# An antibody against a bacterial oxidoreductase, mutant by mutant

The surface this antibody covered was mostly a short loop and the helical stretches on either side of it. It belonged to our target, a bacterial NAD(P)H-dependent oxidoreductase.

Target sequence: MYDSTRKISDDDIDNIKEILRLSPSSINGQPWKFTIISNKEIKDKLSLASMSNAERVKNCSHLLVLSRIDDLSIYDKHMHKNLDPRVIPYYEQVIKVSDETAKNWYKNQVYLAMGFILAALGTMEIDSTPMEGIEPQKYKEILNLEGYMPVLALALGYRDKNDFNQVSISPKQRLPISEIIEEIK

Starting antibody Fv: VH: QVQLQQSGPRLVRPSQTLSLTCAISGDSVDNPNADWSWIRQSPSRGLEWLGRTYVFPVWINDYAVSVKSRITVNPDTSRNQFTLQLNSVTPEDTALYYCARDGTDGGRVLIDFAYWGQGTLVTVSS VL: QSALTQPASVSGSPGQSITISCTGTSSDVNLLKYLSWYQQHPDKAPKVLLYEVSKRASGVSSRFSGSKSGNTASLTISGLQAEDQADYHCSSYDSTLGIVFGGGTKLTVL

Co-folded model of the target and the binder:
Amino acid sequence: MYDSTRKISDDDIDNIKEILRLSPSSINGQPWKFTIISNKEIKDKLSLASMSNAERVKNCSHLLVLSRIDDLSIYDKHMHKNLDPRVIPYYEQVIKVSDETAKNWYKNQVYLAMGFILAALGTMEIDSTPMEGIEPQKYKEILNLEGYMPVLALALGYRDKNDFNQVSISPKQRLPISEIIEEIK
Amino acid sequence: QVQLQQSGPRLVRPSQTLSLTCAISGDSVDNPNADWSWIRQSPSRGLEWLGRTYVFPVWINDYAVSVKSRITVNPDTSRNQFTLQLNSVTPEDTALYYCARDGTDGGRVLIDFAYWGQGTLVTVSS
Amino acid sequence: QSALTQPASVSGSPGQSITISCTGTSSDVNLLKYLSWYQQHPDKAPKVLLYEVSKRASGVSSRFSGSKSGNTASLTISGLQAEDQADYHCSSYDSTLGIVFGGGTKLTVL
């Protein structure tokens, strides 16, 4: 559980913003929008749309909502304005076979950014919890995210120290290396 | 330094395939910073871009809508050249055909055709 | 039917400045972003003058300058000389049509 009395510093939030900005993506496509929320009233509204994650959303210092582009016309404008135009034929011929394939590709880039920020947060002594258990349409409405669709959210903050005092931490359960990794030399 | 040398027949019969070759020296056809285009010119239509091939990040063909159903542009890395095939030609395809290189060179971006072949006048006539 | 429209001809006298326009007719709001200009003398391939609207290609005289306003790009030739008599073409990238050329402008130096 998160300690609602501890807030991430503005300096650390500025660092998080820069790390998010530098997230890698296929063809540098950057088909995303990140929303960082510390406002209590907005977090309380979002908690009602967060299923079993409601308390986590309510008590975290900041909530990071990671959204993909949902309106292909927004991506087309972004690509022409901001990206090397040589990516346009590649996107049109290889990525956008259908509206669905384009949106799945956008979502894949958002998950890449999520993995990138999670790795960085591990070095910053900031606790984080990724959450797929949200209602994306309600998040979109509450945050006024026209043309974007939330994919997942990340609770950011500091864990309650009372939880650490009562229970020894169980080891993370992961598949054996031999089952998921083959090295070819 | 980059030079483009064209070759191919100058007379093609209607309904046949127009085929031209552009040999490259001073650069490589798989240079990721270069695009390799075919452009034609006629009195009635002026300059008309037909299509291009390039690597970014994989081999891409990009064709003008007006000829998309009839055109193929193929790179050949072993001979360092690229070719034009235009199928089912009509007299309307009579034009002066150029190959040209476009690309980035230290901050120049897209649509700076700095290198052109010598031109091949192709007549489509029975 | 070109996405870029140019006047068919312009003329000027030696020493004058002249301007050739290139107007976008497509719904692509970024049509002119990568606009380039070419000079073509009779029986020769086009020679690039400007790219990205206003950047001069290597070896091109500063008498050639470019600008855009709204959906119209302009090539300006100052200090007109006899050798400037040629055809002038604009080109850009259209998100739907690909690379496009204007219809060309014949410049006559009187």

Numbering runs sequentially along each chain. I will mark every binder residue VH or VL, so unmarked residues are the target's. All structures and changes in binding here came from computation, not experiment.

The target loop displayed Asp84, Pro85 and Arg86, followed by a largely nonpolar helical face containing Val87, Pro89 and Tyr90, with Ile27 nearby. VH surrounded Arg86 and laid CDR-H2 along that face, while VL reached Pro85, Ile88, His80 and Lys81. A script made each mutant from the best design so far, which I will call the parent.

## Mutant 1

We began with VH Asp35→Trp + VH Tyr54→Phe + VL Lys33→Thr. The aspartate had formed a salt bridge with Arg86, while the tyrosine and lysine had hydrogen-bonded to the backbones of Arg86 and Lys81, respectively. With these replacements, predicted binding held roughly steady, and the parent stayed.

All those bonds disappeared, but VH Trp35 lay against Arg86, VH Phe54 met Pro89, and VH Asn33 gained a hydrogen bond to Arg86. New contacts may have offset the losses.

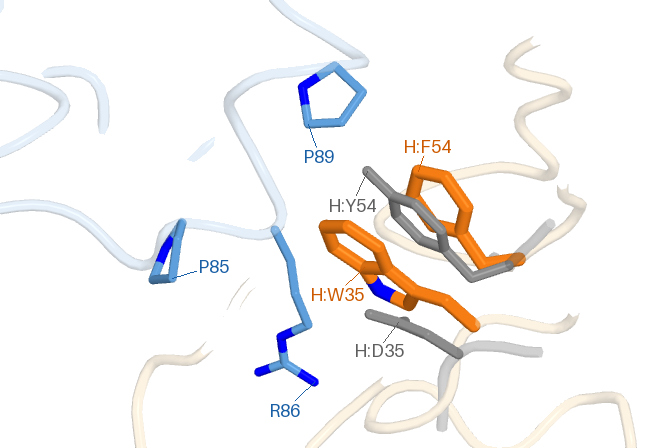
VH Tyr54→Phe and VH Asp35→Trp beside Pro85, Arg86 and Pro89, with old side chains gray, new ones orange and target residues blue. Throughout, dashed lines are the polar contacts of just the one model drawn; the text goes by what most predictions agree on, which may be fewer bonds.

## Mutant 2

Next came VH Tyr54→Phe alone, removing the hydroxyl from a residue that had rested on Arg86 and bonded to its backbone. This form was predicted to grip the target about as tightly, so it was not kept.

The ring still lay against Arg86 without the hydrogen bond, suggesting that the hydroxyl contributed little.

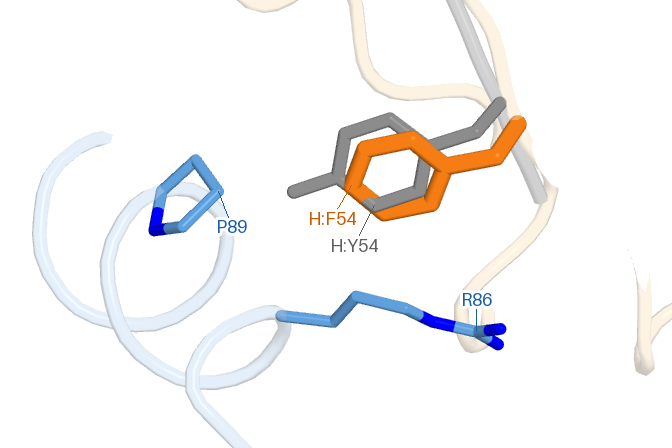
VH Tyr54→Phe with target Arg86 and Pro89.

## Mutant 3

In VH Arg52→Lys + VH Ile60→Phe + VL Asn30→Asp, the original isoleucine had leaned on Tyr90, the arginine had grazed Pro89, and the asparagine had brushed His80 and Lys81. Of parent and mutant, the better predicted binder was the parent.

The mutant could not be placed reliably on the target, so its contacts offered no explanation.

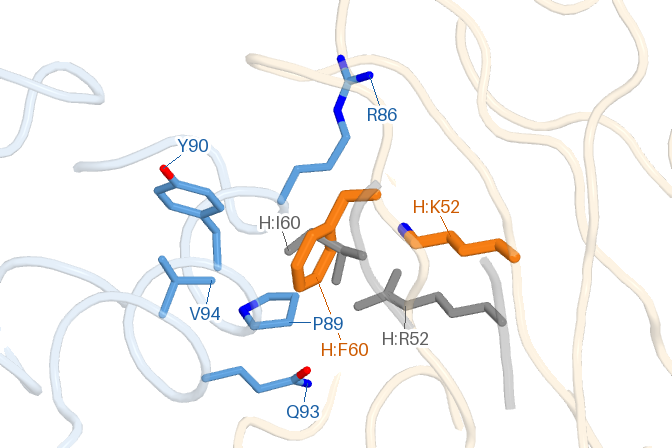
VH Ile60→Phe and VH Arg52→Lys near target Arg86, Pro89 and Tyr90.

## Mutant 4

VH Tyr54→Trp + VH Val55→Gln + VL Ser95→Leu changed two hydrogen-bonding partners of Arg86 and a serine touching His80. Introduced into the parent, they produced a computed loss in binding.

No dependable arrangement emerged. All three side chains grew, so crowding was plausible, but I cannot say where.

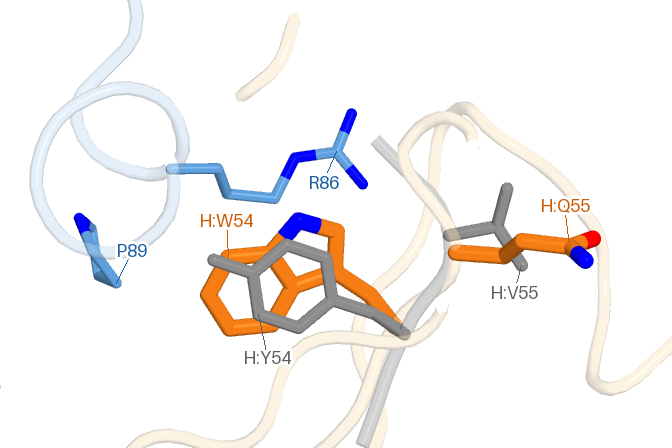
VH Tyr54→Trp and VH Val55→Gln beside target Arg86 and Pro89.

## Mutant 5

VH Tyr54→Asp + VH Val55→Asp + VH Phe56→Asn rewrote a stretch of CDR-H2 that had engaged Arg86, its phenylalanine also touching Asp84 and Val87. With these replacements, predicted binding weakened sharply.

The modelled position was uncertain. You might expect acids to suit a nearby arginine, but any attraction apparently failed to repay the loss of aromatic and nonpolar surface.

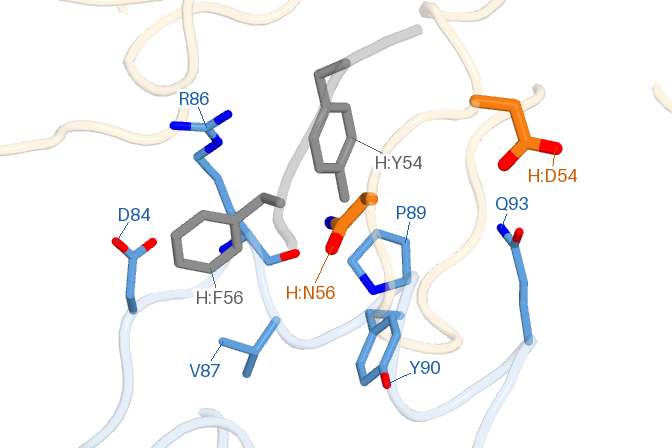
VH Phe56→Asn and VH Tyr54→Asp, laid onto the parent's pose, near target Asp84, Arg86, Val87 and Tyr90.

## Mutant 6

Then came VH Tyr54→Trp + VH Val109→Thr + VH Leu110→Trp. The tyrosine had held Arg86, while in CDR-H3 the leucine had rested on Pro85 and the valine had just reached it. This form was expected to grip the target less tightly.

There was no trustworthy complex to inspect. Both mutants carrying VH Trp54 had now lost ground, hinting that the larger ring fitted poorly, although neither isolated it.

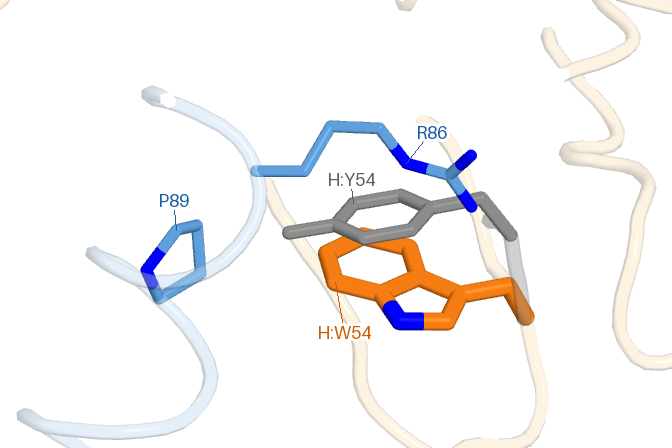
VH Tyr54→Trp with target Arg86 and Pro89.

## Mutant 7

VH Phe56→Glu + VH Ile60→Asn + VH Leu110→Phe altered three nonpolar contacts: the first with Asp84, Arg86 and Val87, the second with Tyr90, and the third with Pro85. Between parent and mutant, the prediction favored the parent by a wide margin.

The mutant's placement remained unresolved. Polar groups are costly to strip of water, so glutamate and asparagine probably suited the Val87 and Tyr90 face poorly.

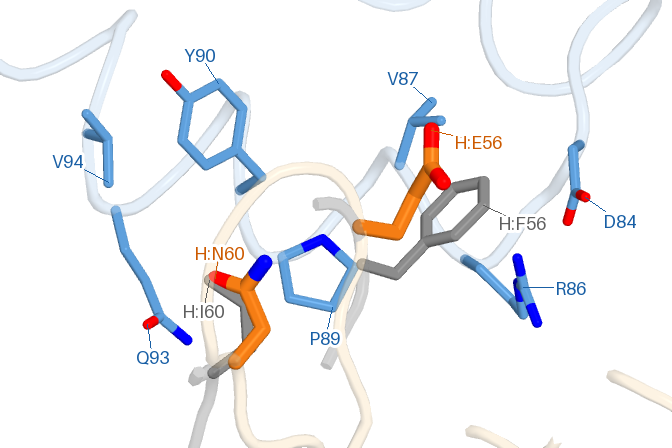
VH Phe56→Glu and VH Ile60→Asn near target Arg86, Val87 and Tyr90.

## Mutant 8

VH Pro57→Leu replaced a CDR-H2 proline that had sat against Ile27 and Tyr90. Introduced into the parent, it produced a predicted gain in binding, and this mutant became the parent.

The leucine kept the Tyr90 contact. VH Phe56 shifted from Asp84 and Arg86 toward Ile27 and Tyr90, and VH Arg52 gained a hydrogen bond to the Pro85 backbone. Proline restricts the backbone, so a more flexible but still nonpolar residue may have let the loop settle.

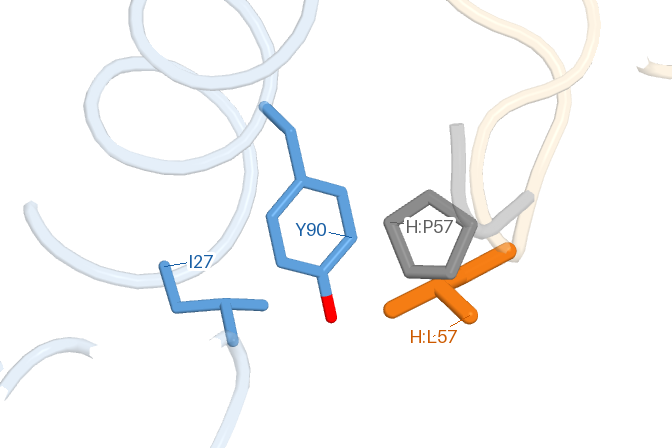
VH Pro57→Leu beside target Ile27 and Tyr90.

## Mutant 9

Next was VH Arg52→Ser + VH Leu57→Tyr + VL Ser95→Arg. The arginine had bonded to the Pro85 backbone, the leucine had touched Tyr90, and the serine had hydrogen-bonded to His80. With these replacements, modelled binding weakened.

VH Tyr57 reached Ile27 and Tyr90, but VH Ser52 made no lasting contact, and VL Arg95 touched His80 without the hydrogen bond. VH Tyr54 and VH Val55 also lost their bonds to Arg86. The added packing apparently could not compensate.

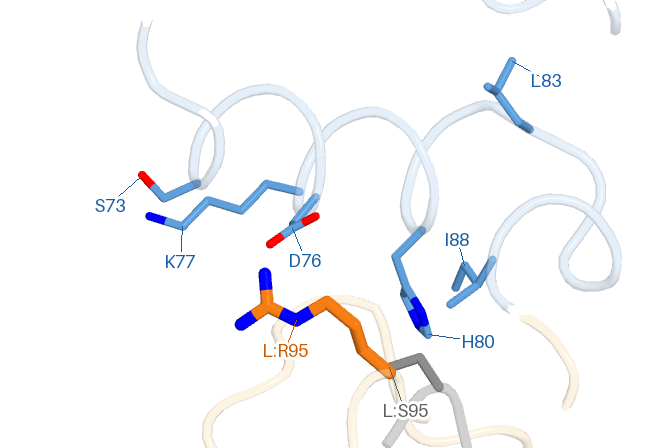
VL Ser95→Arg near target Asp76, Lys77 and His80.

## Mutant 10

In VH Phe56→Tyr + VH Asp102→Asn + VL Tyr93→Ala, the outgoing phenylalanine had covered Ile27, Val87 and Tyr90, the aspartate had lacked a regular target partner, and the VL tyrosine had touched Pro85. This form was predicted to grip more tightly and became the parent.

VH Tyr56 retained Val87 and Tyr90, VL Ala93 still met Pro85, and VH Asn102 stayed unengaged. The VH Val109 backbone gained a hydrogen bond to Asp84. CDR-H3 may have seated better, but no single replacement could take the credit.

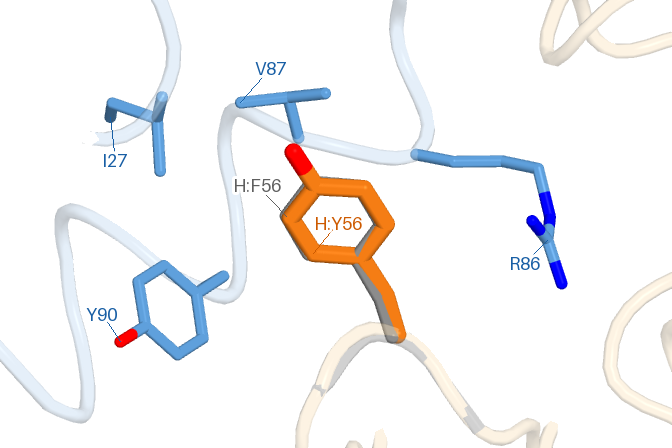
VH Phe56→Tyr among target Ile27, Arg86, Val87 and Tyr90.

## Mutant 11

VH Arg52→Ile + VL Asn30→Tyr + VL Tyr34→Val replaced residues bonded to the Pro85 and Lys81 backbones, along with a ring resting on Pro85. Of the two designs, the better computed binder was the parent.

VL Tyr30 found His80 and Pro85, but VH Ile52 and VL Val34 fell out of steady contact, and VH Val109 lost its bond to Asp84. Isoleucine's side chain cannot donate a hydrogen bond, which may account for part of the loss.

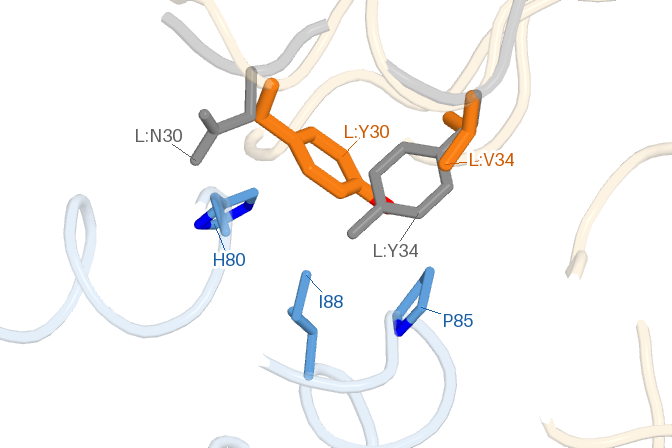
VL Asn30→Tyr and VL Tyr34→Val near target His80, Pro85 and Ile88, with the parent laid onto the new pose.

## Mutant 12

VH Tyr56→Phe + VH Leu57→Gly + VH Thr104→Ser trimmed two residues lying on Tyr90 and a threonine touching Arg86. Introduced into the parent, the set produced a predicted loss in binding.

VH Phe56 covered Ile27, Val87 and Tyr90, but the glycine and serine made no stable contact. VH Val58 left Tyr90, and bonds to Pro85 and Asp84 disappeared. Flexibility alone seemed insufficient at VH position 57, since glycine offers nothing to pack with.

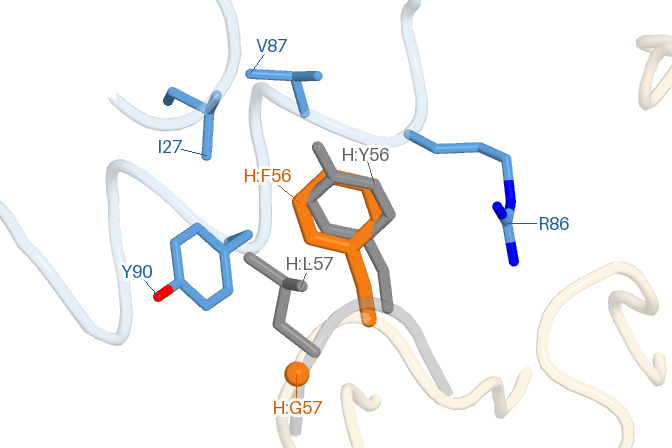
VH Tyr56→Phe and VH Leu57→Gly beside target Ile27, Val87 and Tyr90.

## Mutant 13

Then came VH Gly107→Asp + VH Asp112→Asn + VL Tyr34→Arg. The glycine had skimmed Asp84, the aspartate had made no consistent contact, and the tyrosine had rested on Pro85. With these replacements, predicted binding improved, and all three were carried forward.

VL Arg34 kept the Pro85 contact, VH Asp107 only brushed Asp84, Arg86 and Val87, and VH Asn112 remained unengaged. VH Arg108 now lay against Asp84, while VH Val109 left Pro85. A more positive binder may have suited Asp84, although the contacts did not establish that.

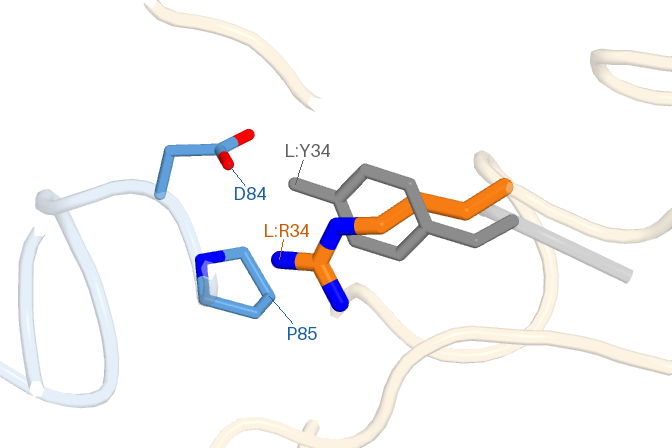
VL Tyr34→Arg with target Asp84 and Pro85.

## Mutant 14

In VH Ile60→Met + VH Asn61→Met + VL Asn30→Glu, the old residues had, respectively, touched Tyr90, made a backbone hydrogen bond to Gln93, and bonded to the Lys81 backbone. This form was predicted to grip far less tightly.

No reliable complex resulted. Possibly methionine fitted Tyr90 less well, or glutamate failed to replace asparagine as a hydrogen-bond donor.

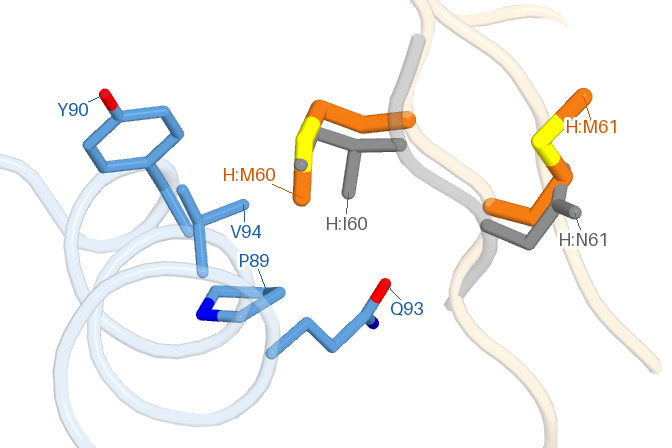
VH Ile60→Met and VH Asn61→Met near target Pro89, Tyr90, Gln93 and Val94.

## Mutant 15

VH Asn61→His + VH Thr104→Glu + VL Asp94→Glu changed residues that had bonded to Gln93, leaned on Arg86 and grazed Pro85, in that order. Of parent and mutant, the parent was by far the better predicted binder.

VH His61 preserved the backbone bond, but neither glutamate held a contact. VH Asp35 lost its packing on Arg86, VH Arg52 its bond to Pro85, and VH Arg108 its contact with Asp84. The fit around the target loop had probably loosened.

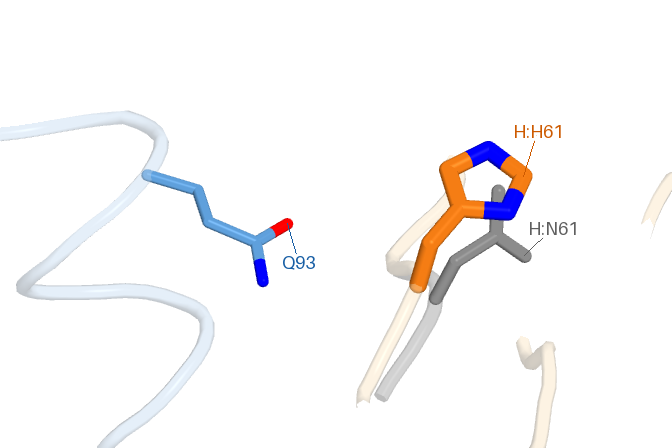
VH Asn61→His beside target Gln93.

## Mutant 16

VH Tyr54→Arg replaced only the tyrosine that had lain against Arg86 and bonded to its backbone. Introduced into the parent, it produced a large computed loss in binding.

The binding geometry was uncertain, but the responsible replacement was clear. It likely removed useful ring packing while bringing two positive charges together.

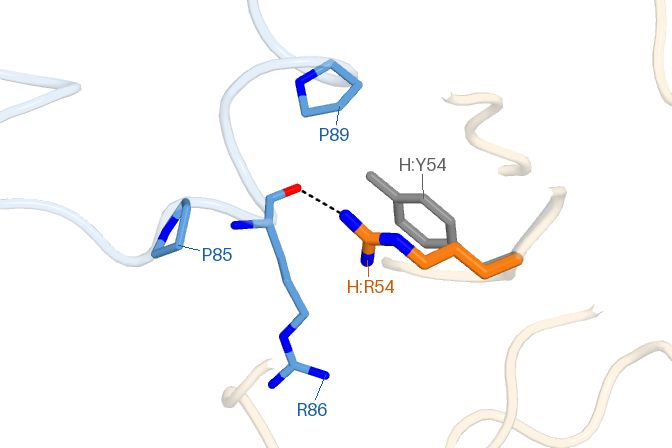
VH Tyr54→Arg near target Pro85, Arg86 and Pro89.

## Mutant 17

In VH Tyr54→Arg + VH Val109→Leu + VL Ser95→Thr, the tyrosine had held Arg86, the valine had engaged Asp84 and Arg86, and the serine had bonded to His80. With these replacements, predicted binding weakened greatly.

Again the complex could not be modelled with confidence. VH Arg54 had been enough for a large loss alone, so we learned little about its companions.

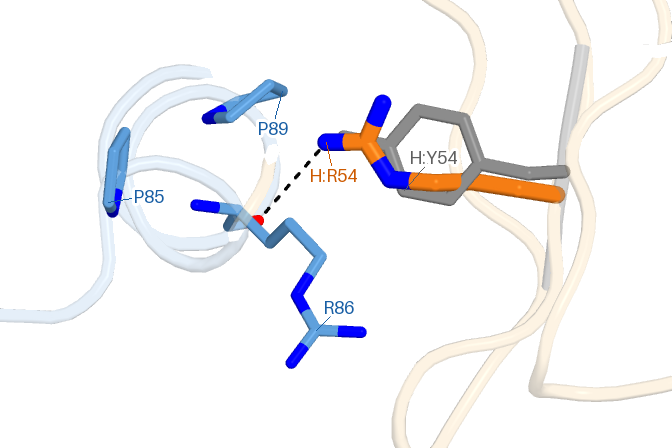
VH Tyr54→Arg with target Pro85, Arg86 and Pro89.

## What this target wanted from a binder

The best design was mutant 13: VH: QVQLQQSGPRLVRPSQTLSLTCAISGDSVDNPNADWSWIRQSPSRGLEWLGRTYVYLVWINDYAVSVKSRITVNPDTSRNQFTLQLNSVTPEDTALYYCARNGTDGDRVLINFAYWGQGTLVTVSS VL: QSALTQPASVSGSPGQSITISCTGTSSDVNLLKRLSWYQQHPDKAPKVLLYEVSKRASGVSSRFSGSKSGNTASLTISGLQAEDQADYHCSSADSTLGIVFGGGTKLTVL

It carried VH Pro57→Leu, then VH Phe56→Tyr + VH Asp102→Asn + VL Tyr93→Ala, then VH Gly107→Asp + VH Asp112→Asn + VL Tyr34→Arg. Its predicted binding was far better than the starting antibody's, with moderate confidence in the modelled interface.

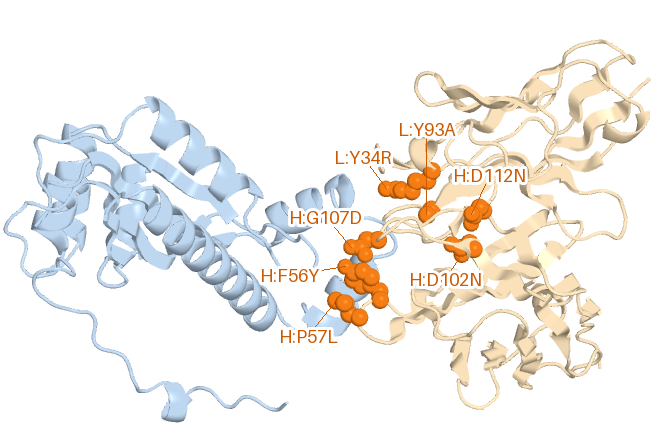
The final complex, with the target pale blue, the binder pale orange and side chains differing from the start as orange spheres.

Over Ile27, Val87 and Tyr90, the predictions favored a largely nonpolar CDR-H2: an aromatic ring at VH 56, leucine at VH 57, and the retained VH Val58 and VH Ile60. Beside Arg86 they favored tyrosine or phenylalanine at VH 54. The VH Asp35 salt bridge remained, although one combination gave it up without evident cost.

Around the target loop and the preceding helix, the favored designs kept hydrogen bonds from VH Arg52, VL Asn30, VL Ser95 and the VH Val109 backbone, with VH Thr104 against Arg86. Pro85 did not seem to need aromatic partners, since VL Ala93 and VL Arg34 both served.

The predictions argued most directly against arginine at VH 54. More tentatively, because these replacements came in groups, they disfavored aspartate or tryptophan there, nonaromatic polar residues at VH 56, glycine at VH 57, and giving up VH Arg52, VH Ile60, VH Thr104 or VL Asn30.